The starting design is a nanobody set against a SmpA / OmlA family protein from Cesiribacter andamanensis. All structures and binding effects described here are computed, not measured.

Target: MSMRLLPILMLLLTGCSAEQDIQAWGRQYRQQQDYQSLKQVVARFPAGADTAYLSRLLGDPINMGFDYHYLVDSTGPDGCPVGAVFHISPEGTIDHWWLDQICE

Starting design: QVQLVESGGGLVQPGGRLRLSCAASGFTFDGEVMQWYRQSPGTERELVAAIDLRYDRVDYGDSVKGRFTISRDNAKTTVYLEMNSLKPEDTATYYCSARLSSHRYWGRGTQVTVSS

Structure prediction before any mutation:
Amino acid sequence: MSMRLLPILMLLLTGCSAEQDIQAWGRQYRQQQDYQSLKQVVARFPAGADTAYLSRLLGDPINMGFDYHYLVDSTGPDGCPVGAVFHISPEGTIDHWWLDQICE
Amino acid sequence: QVQLVESGGGLVQPGGRLRLSCAASGFTFDGEVMQWYRQSPGTERELVAAIDLRYDRVDYGDSVKGRFTISRDNAKTTVYLEMNSLKPEDTATYYCSARLSSHRYWGRGTQVTVSS
Repeated sequence: MSMRLLPILMLLLTGCSAEQDIQAWGRQYRQQQDYQSLKQVVARFPAGADTAYLSRLLGDPINMGFDYHYLVDSTGPDGCPVGAVFHISPEGTIDHWWLDQICE
Repeated sequence: QVQLVESGGGLVQPGGRLRLSCAASGFTFDGEVMQWYRQSPGTERELVAAIDLRYDRVDYGDSVKGRFTISRDNAKTTVYLEMNSLKPEDTATYYCSARLSSHRYWGRGTQVTVSS
């Protein structure tokens, strides 16, 4: 890779890489279940994705009825588990999602 | 203030039936998802059944499909779990839960024991 092609290659990768970045972060989450990878997936998660896409990206969820939970290996400041919640619409698409402590 | 009160647990023989009730108050009873969970000593809490009060849809854990039915009575703001063909492995504390927006509320639980 030449140094003069790096800016153009990074621009092309950035233009295509929004989807590629989420796939790489998803792969990291499936391997490490770390906060950073999950945060990046949540930040990049595409509107209109379905549960099959979500499962391919992050693996098998904790099924909480019409919410899927994905935890990380850490706890929040209140000692609660930390994780992402993905809500499943009646059509089988993810209609809202967030990453936070899950205090019960 | 949200309150969830479970009742209807007890001791039953294998193959028997029970009906659990979860009386809910402190919210409109039309907006979010309510669930039944169960937990045995030494195990993680597991989803038993869920009902979406807004879209009138239900879901079940794999181990109870075909044996358990979740339902509701809007006039009583109550969710039910009809449990049929009970097995010893169904022995657990059963918890009612409600998720309103991003916040989850839990009842105190009711004990179900399936033993001969």

Numbering runs sequentially along each chain, without an antibody scheme. The binder's V33, A50, D52, R57 and D59 gather around F66, in a target loop. Binder Q35, Y37, L47 and R104 meet the same loop at N63 to G65, while R99, in CDR3, reaches D67 and H87 on the target's strands.

The first mutant combines I51->Y and R57->E in CDR2. I51 grazes target F66; R57 lies against target F66 and P90 and hydrogen-bonds to the backbone of I88 and S89. Should we expect the binder to improve?

Result: No, expect a decline. No reliable pose emerges. Glutamate cannot donate arginine's hydrogen bonds, a plausible cause, though the tyrosine may contribute.

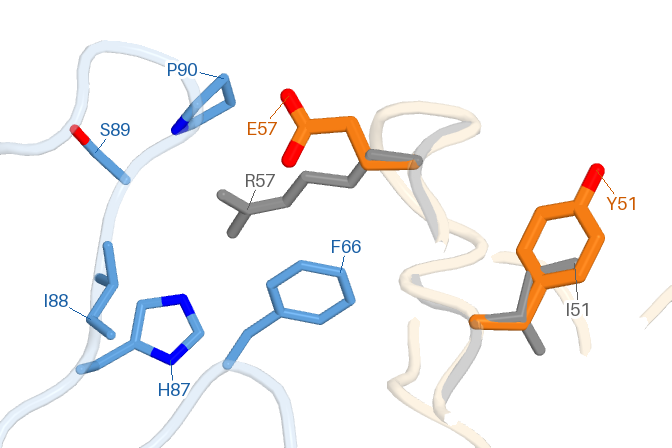
R57->E and I51->Y near target F66 and H87 to P90, with old side chains gray, new ones orange and target residues blue. Throughout, dashed lines are the polar contacts of just the one model drawn; the description keeps to bonds found in a majority of the models.

In CDR3, S102 just brushes target W98. Which way does affinity move with S102->N?

Result: Upward, in the prediction, making this the best design so far. N102 rests against target W98 and hydrogen-bonds to H96, probably because its amide reaches farther than a hydroxyl. Elsewhere, binder Q35 and Y37 gain hydrogen bonds to the target backbone at G65 and M64, respectively. A50 also meets target G65, while L47 leaves target N63.

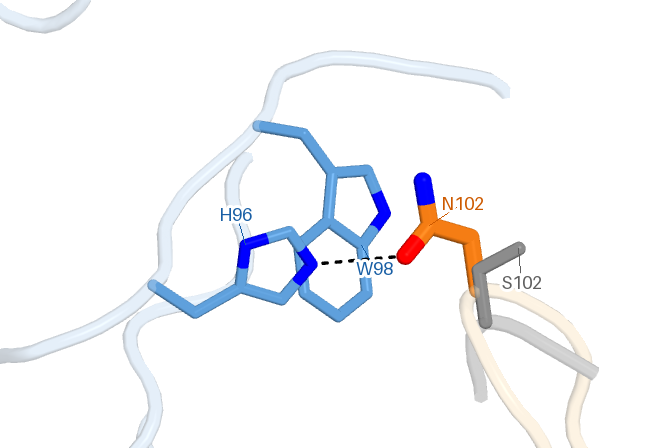
S102->N beside target H96 and W98.

The binder's L100 has no lasting contact with the target. Where does L100->G stand against the best design so far?

Result: Far behind in predicted binding, with no dependable pose. Contacts do not explain this; glycine may loosen CDR3 in its present sequence.

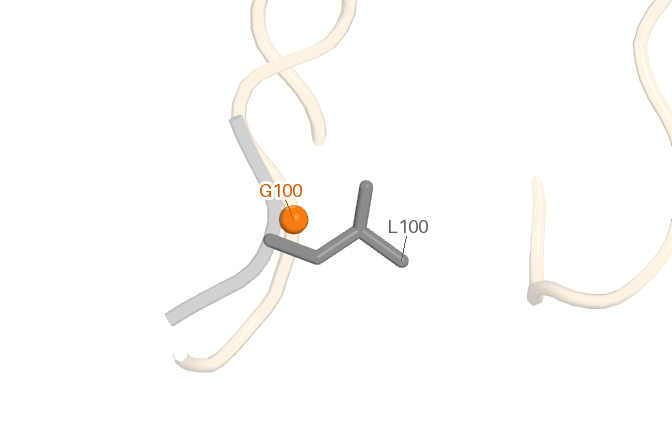
L100->G on the earlier pose, with no target residue close enough to draw.

Y55, in CDR2, leans on target P90. Does Y55->I cost us any binding?

Result: Yes, a large loss is predicted, and the binder's placement becomes uncertain. Isoleucine branches close to the backbone, which may suit this loop poorly.

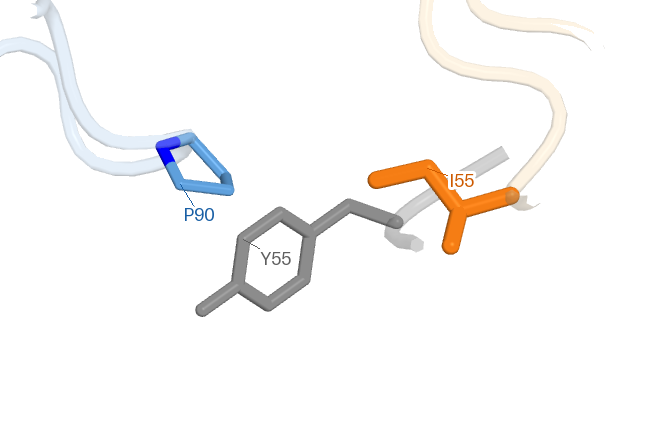
Y55->I beside target P90.

Now take D52->F, Y55->V and R57->D together. D52 touches target F66, Y55 touches target P90, and R57 touches both while bonding to the target backbone. Is this mutant a stronger binder?

Result: No, it is predicted to be much weaker, and has no settled pose. Crowding around target F66, branching at binder position 55 or the charge reversal at 57 could each be responsible.

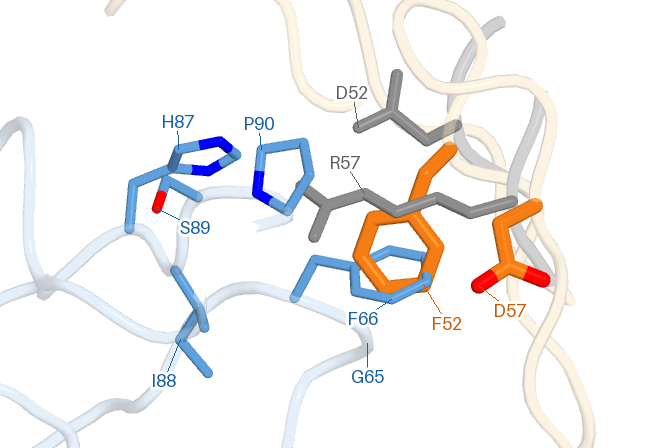
R57->D and D52->F on the earlier pose, near target G65, F66 and H87 to P90.

The binder's S101 makes only glancing contact with target W98. What does S101->I do to binding?

Result: It severely impairs modelled binding, leaving no trustworthy pose. So faint a contact explains little, but a branched hydrophobic group may fit this part of CDR3 badly.

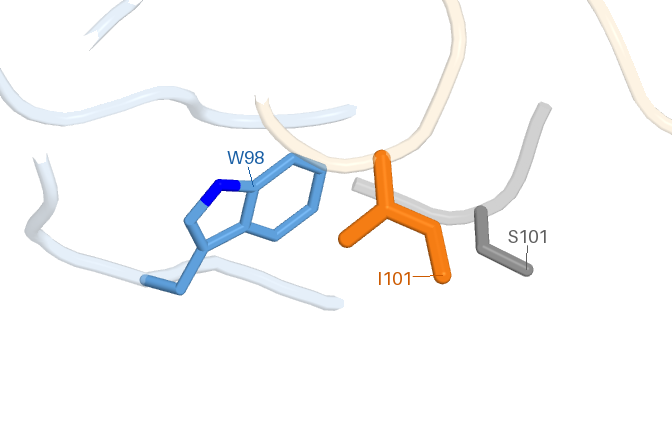
S101->I beside target W98.

R57 spans target F66 and P90 and bonds to the backbone of I88 and S89. If we introduce R57->S alone, should we expect improvement?

Result: No, expect a steep decline, with no clear binding position. This replacement isolates the arginine, and suggests that serine is too short to supply its packing and hydrogen bonds.

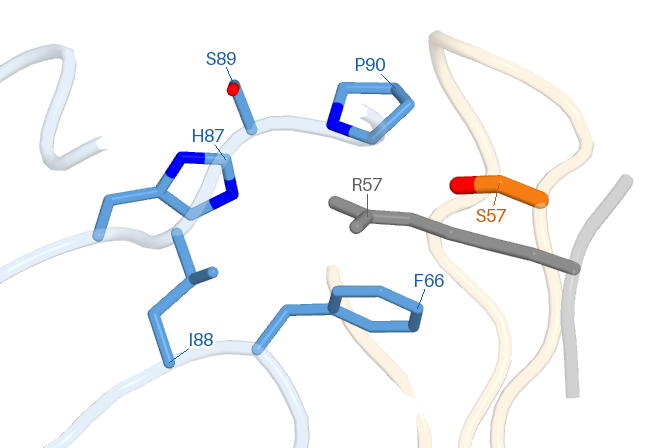
R57->S near target F66 and H87 to P90.

Consider L100->G paired with S101->N. The leucine has no regular target partner, and the serine skims target W98. Which way does affinity move?

Result: Downward, by prediction, and the pose is unresolved. The glycine is the likelier cause, since it also hurts alone.

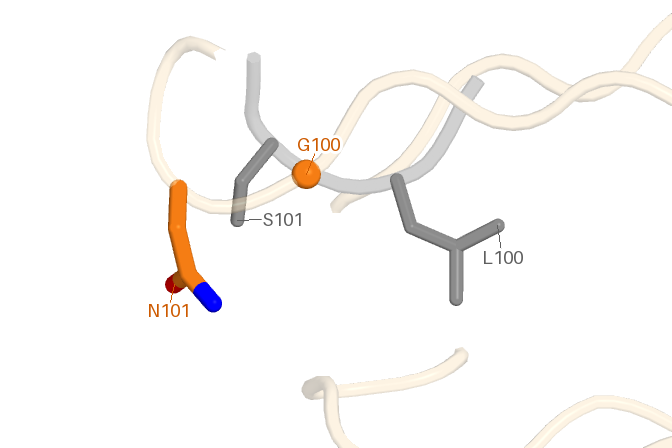
S101->N and L100->G, with no target residue within drawing range.

Y55->S removes the binder ring that rests on target P90. Where does this mutant stand against the best design so far?

Result: Level in predicted binding, so Y55 stays. S55 hardly reaches target P90, suggesting that this packing is dispensable and that isoleucine's trouble lies in its own shape or hydrophobicity.

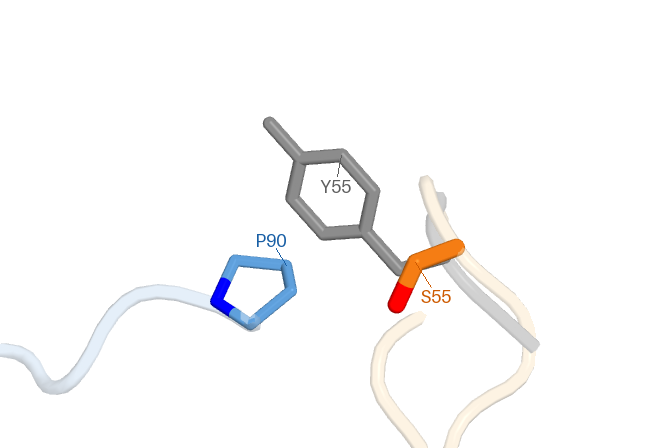
Y55->S beside target P90.

R57->L and R99->K replace two binder arginines. R57 holds target F66, P90 and the nearby backbone; R99 forms a salt bridge with target D67, hydrogen-bonds to H87 and lies against W98. Does the pair cost us anything?

Result: Yes, much predicted binding is lost, along with any reliable pose. Leucine's side chain cannot hydrogen-bond, and lysine keeps the charge without arginine's flat, branched tip. Either could matter.

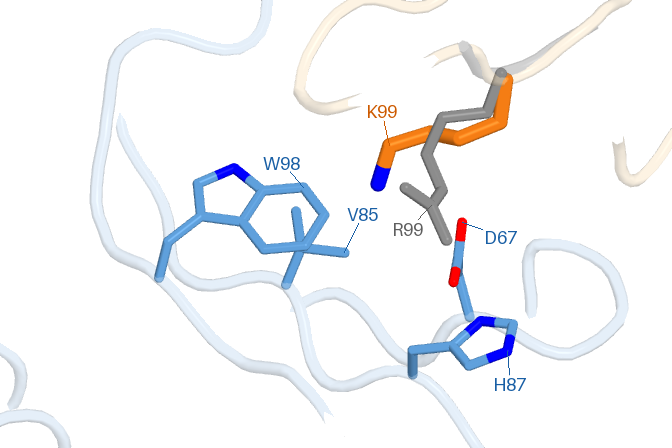
R99->K on the earlier pose, near target D67, V85, H87 and W98.

Binder V33 and D59 press on target F66, which V58 only grazes. Is the mutant with V33->I, V58->F and D59->Y a stronger binder?

Result: No, it is predicted to bind about as well, and is not kept. I33 and F58 behave like their predecessors, while Y59 spreads across target N63, G65 and F66. That gain may be offset elsewhere: Q35 and Y37 lose their bonds to target G65 and M64, and binder R45 loses a salt bridge with target E104.

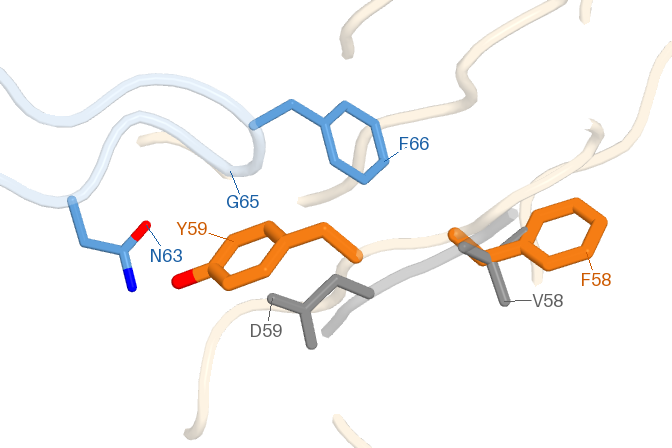
D59->Y and V58->F near target N63, G65 and F66.

Binder R99 and R104 both form salt bridges with target D67. The first also meets target H87 and W98, the second M64. What do R99->Y and R104->M do to binding?

Result: They impair it in the prediction, and no firm pose appears. Removing both positive charges may leave target D67 without a suitable partner.

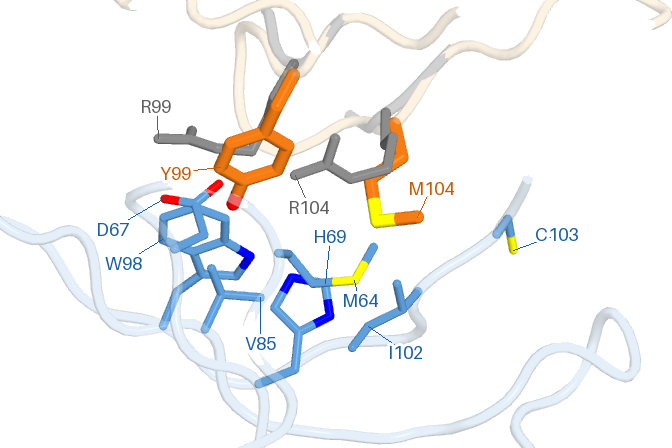
R104->M and R99->Y on the earlier pose, near target M64, D67, H69 and W98.

A50 sits against target G65 and F66, I51 brushes that F66, and R99 engages target D67, H87 and W98. With A50->S, I51->R and R99->D, should we expect improvement?

Result: No, expect a large decline and an uncertain pose. Repulsion between the new aspartate and target D67 is plausible, though the CDR2 replacements may share the blame.

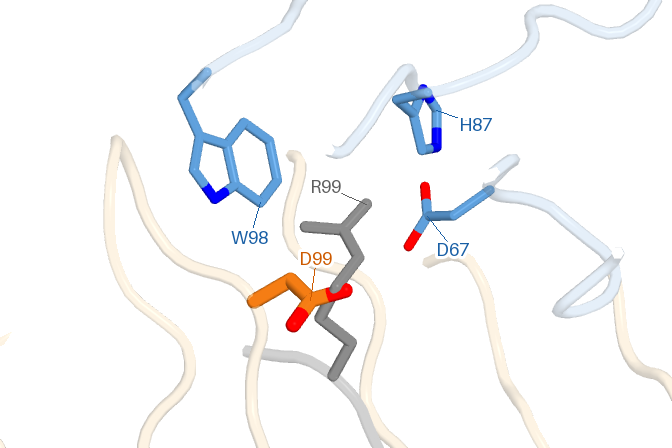
R99->D near target D67, H87 and W98.

V33 touches target F66, I51 scarcely does, and Y55 rests on target P90. Which way does affinity move with V33->D, I51->W and Y55->W?

Result: Sharply downward, as computed, without a convincing pose. A charge beside the target's F66 ring may be costly to bury, and two tryptophans may overcrowd CDR2.

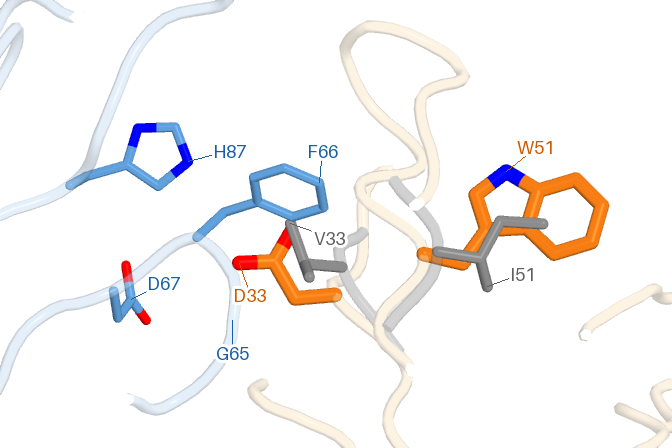
V33->D and I51->W near target G65, F66, D67 and H87.

E32, in CDR1, has no persistent target contact, and S101 lightly touches target W98. Where does the mutant with E32->H and S101->N stand?

Result: Ahead in predicted binding, so both replacements join N102 in the best design so far. H32 still lacks a steady partner and N101 only grazes target W98, although L47 regains target N63. The contacts leave the gain largely unexplained, and neither replacement can be credited alone.

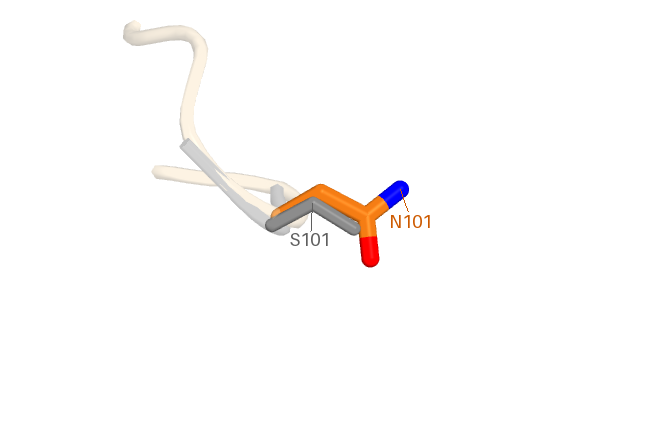
S101->N, with no target residue near enough to show.

R99->S, L100->G and R104->Y rework CDR3. Both arginines pair with target D67; R99 also meets target H87 and W98, R104 touches target M64, and L100 has no steady partner. Does this cost us binding?

Result: No, predicted binding improves, and all three are carried forward. The pose shifts. S99 hydrogen-bonds to target D67 and lies against W98, which G100 just brushes. Y104 rests on target H69 and I102 and makes a backbone hydrogen bond to target D100.

Binder Q35 now also bonds to target D67 and presses on M64, and R45 trades target E104 for I62. The bonds from Q35 to target G65 and Y37 to target M64 disappear. Neutral hydrogen bonds seem to substitute for the salt bridges, and the new arrangement may accommodate a glycine that hurt before. The gain belongs to the combination.

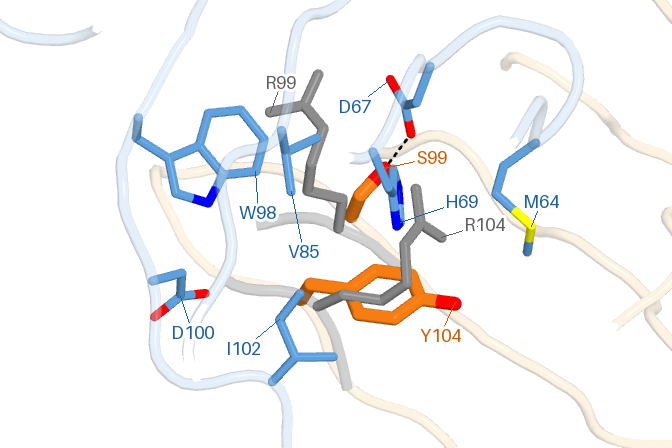
R104->Y and R99->S near target D67, H69, W98, D100 and I102, with the old binder laid onto the new pose.

Binder D52, R57 and D59 all flank target F66. D52 also bonds to target H87, while R57 meets target P90 and the I88 backbone. Do D52->Y, R57->I and D59->L make a stronger binder?

Result: No, a much weaker one is predicted, with no secure pose. Added hydrophobic bulk apparently cannot replace the polar contacts around this ring.

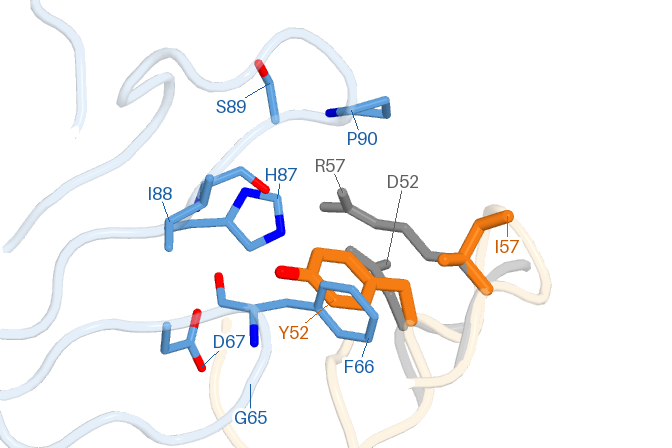
D52->Y and R57->I on the earlier pose, near target G65 to D67 and H87 to P90.

The best design overall carries E32->H, R99->S, L100->G, S101->N, S102->N and R104->Y. It is predicted to bind far better than the start, with moderate confidence in its modelled interface.

Final design: QVQLVESGGGLVQPGGRLRLSCAASGFTFDGHVMQWYRQSPGTERELVAAIDLRYDRVDYGDSVKGRFTISRDNAKTTVYLEMNSLKPEDTATYYCSASGNNHYYWGRGTQVTVSS

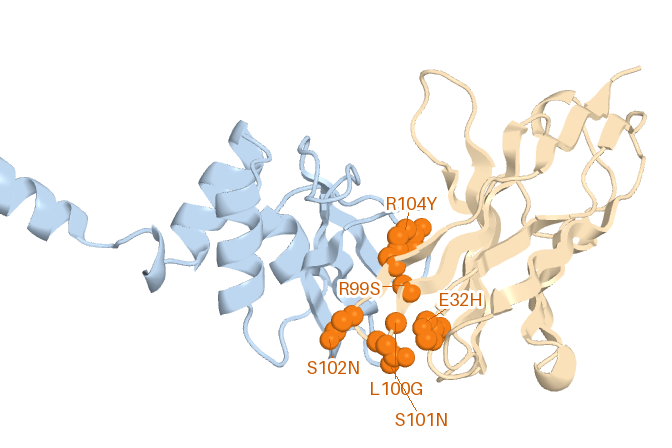
The final complex, with the target pale blue, the binder pale orange and side chains that differ from the start as orange spheres.

For this target, the predictions favor enclosing its F66 with the binder's small hydrophobic V33 and A50, together with D52, R57 and D59. Keep the long, hydrogen-bonding R57, since every mutant lacking it fares worse. Binder Q35, Y37 and L47 cover target M64, and W106 lies along target I102 to E104.

In CDR3, they favor an amide at 102 for target H96 and W98, and polar partners for target D67. Arginines at 99 and 104 serve, but S99, G100 and Y104 as a set do better, with Q35 helping at target D67 and the tyrosine covering target H69 and I102. The predictions argue against isoleucine at binder positions 55 or 101 and against G100 on its own. Less certainly, because they are tried only in combinations, they also disfavor acidic residues at 33, 57 or 99 and bulky ones at 51.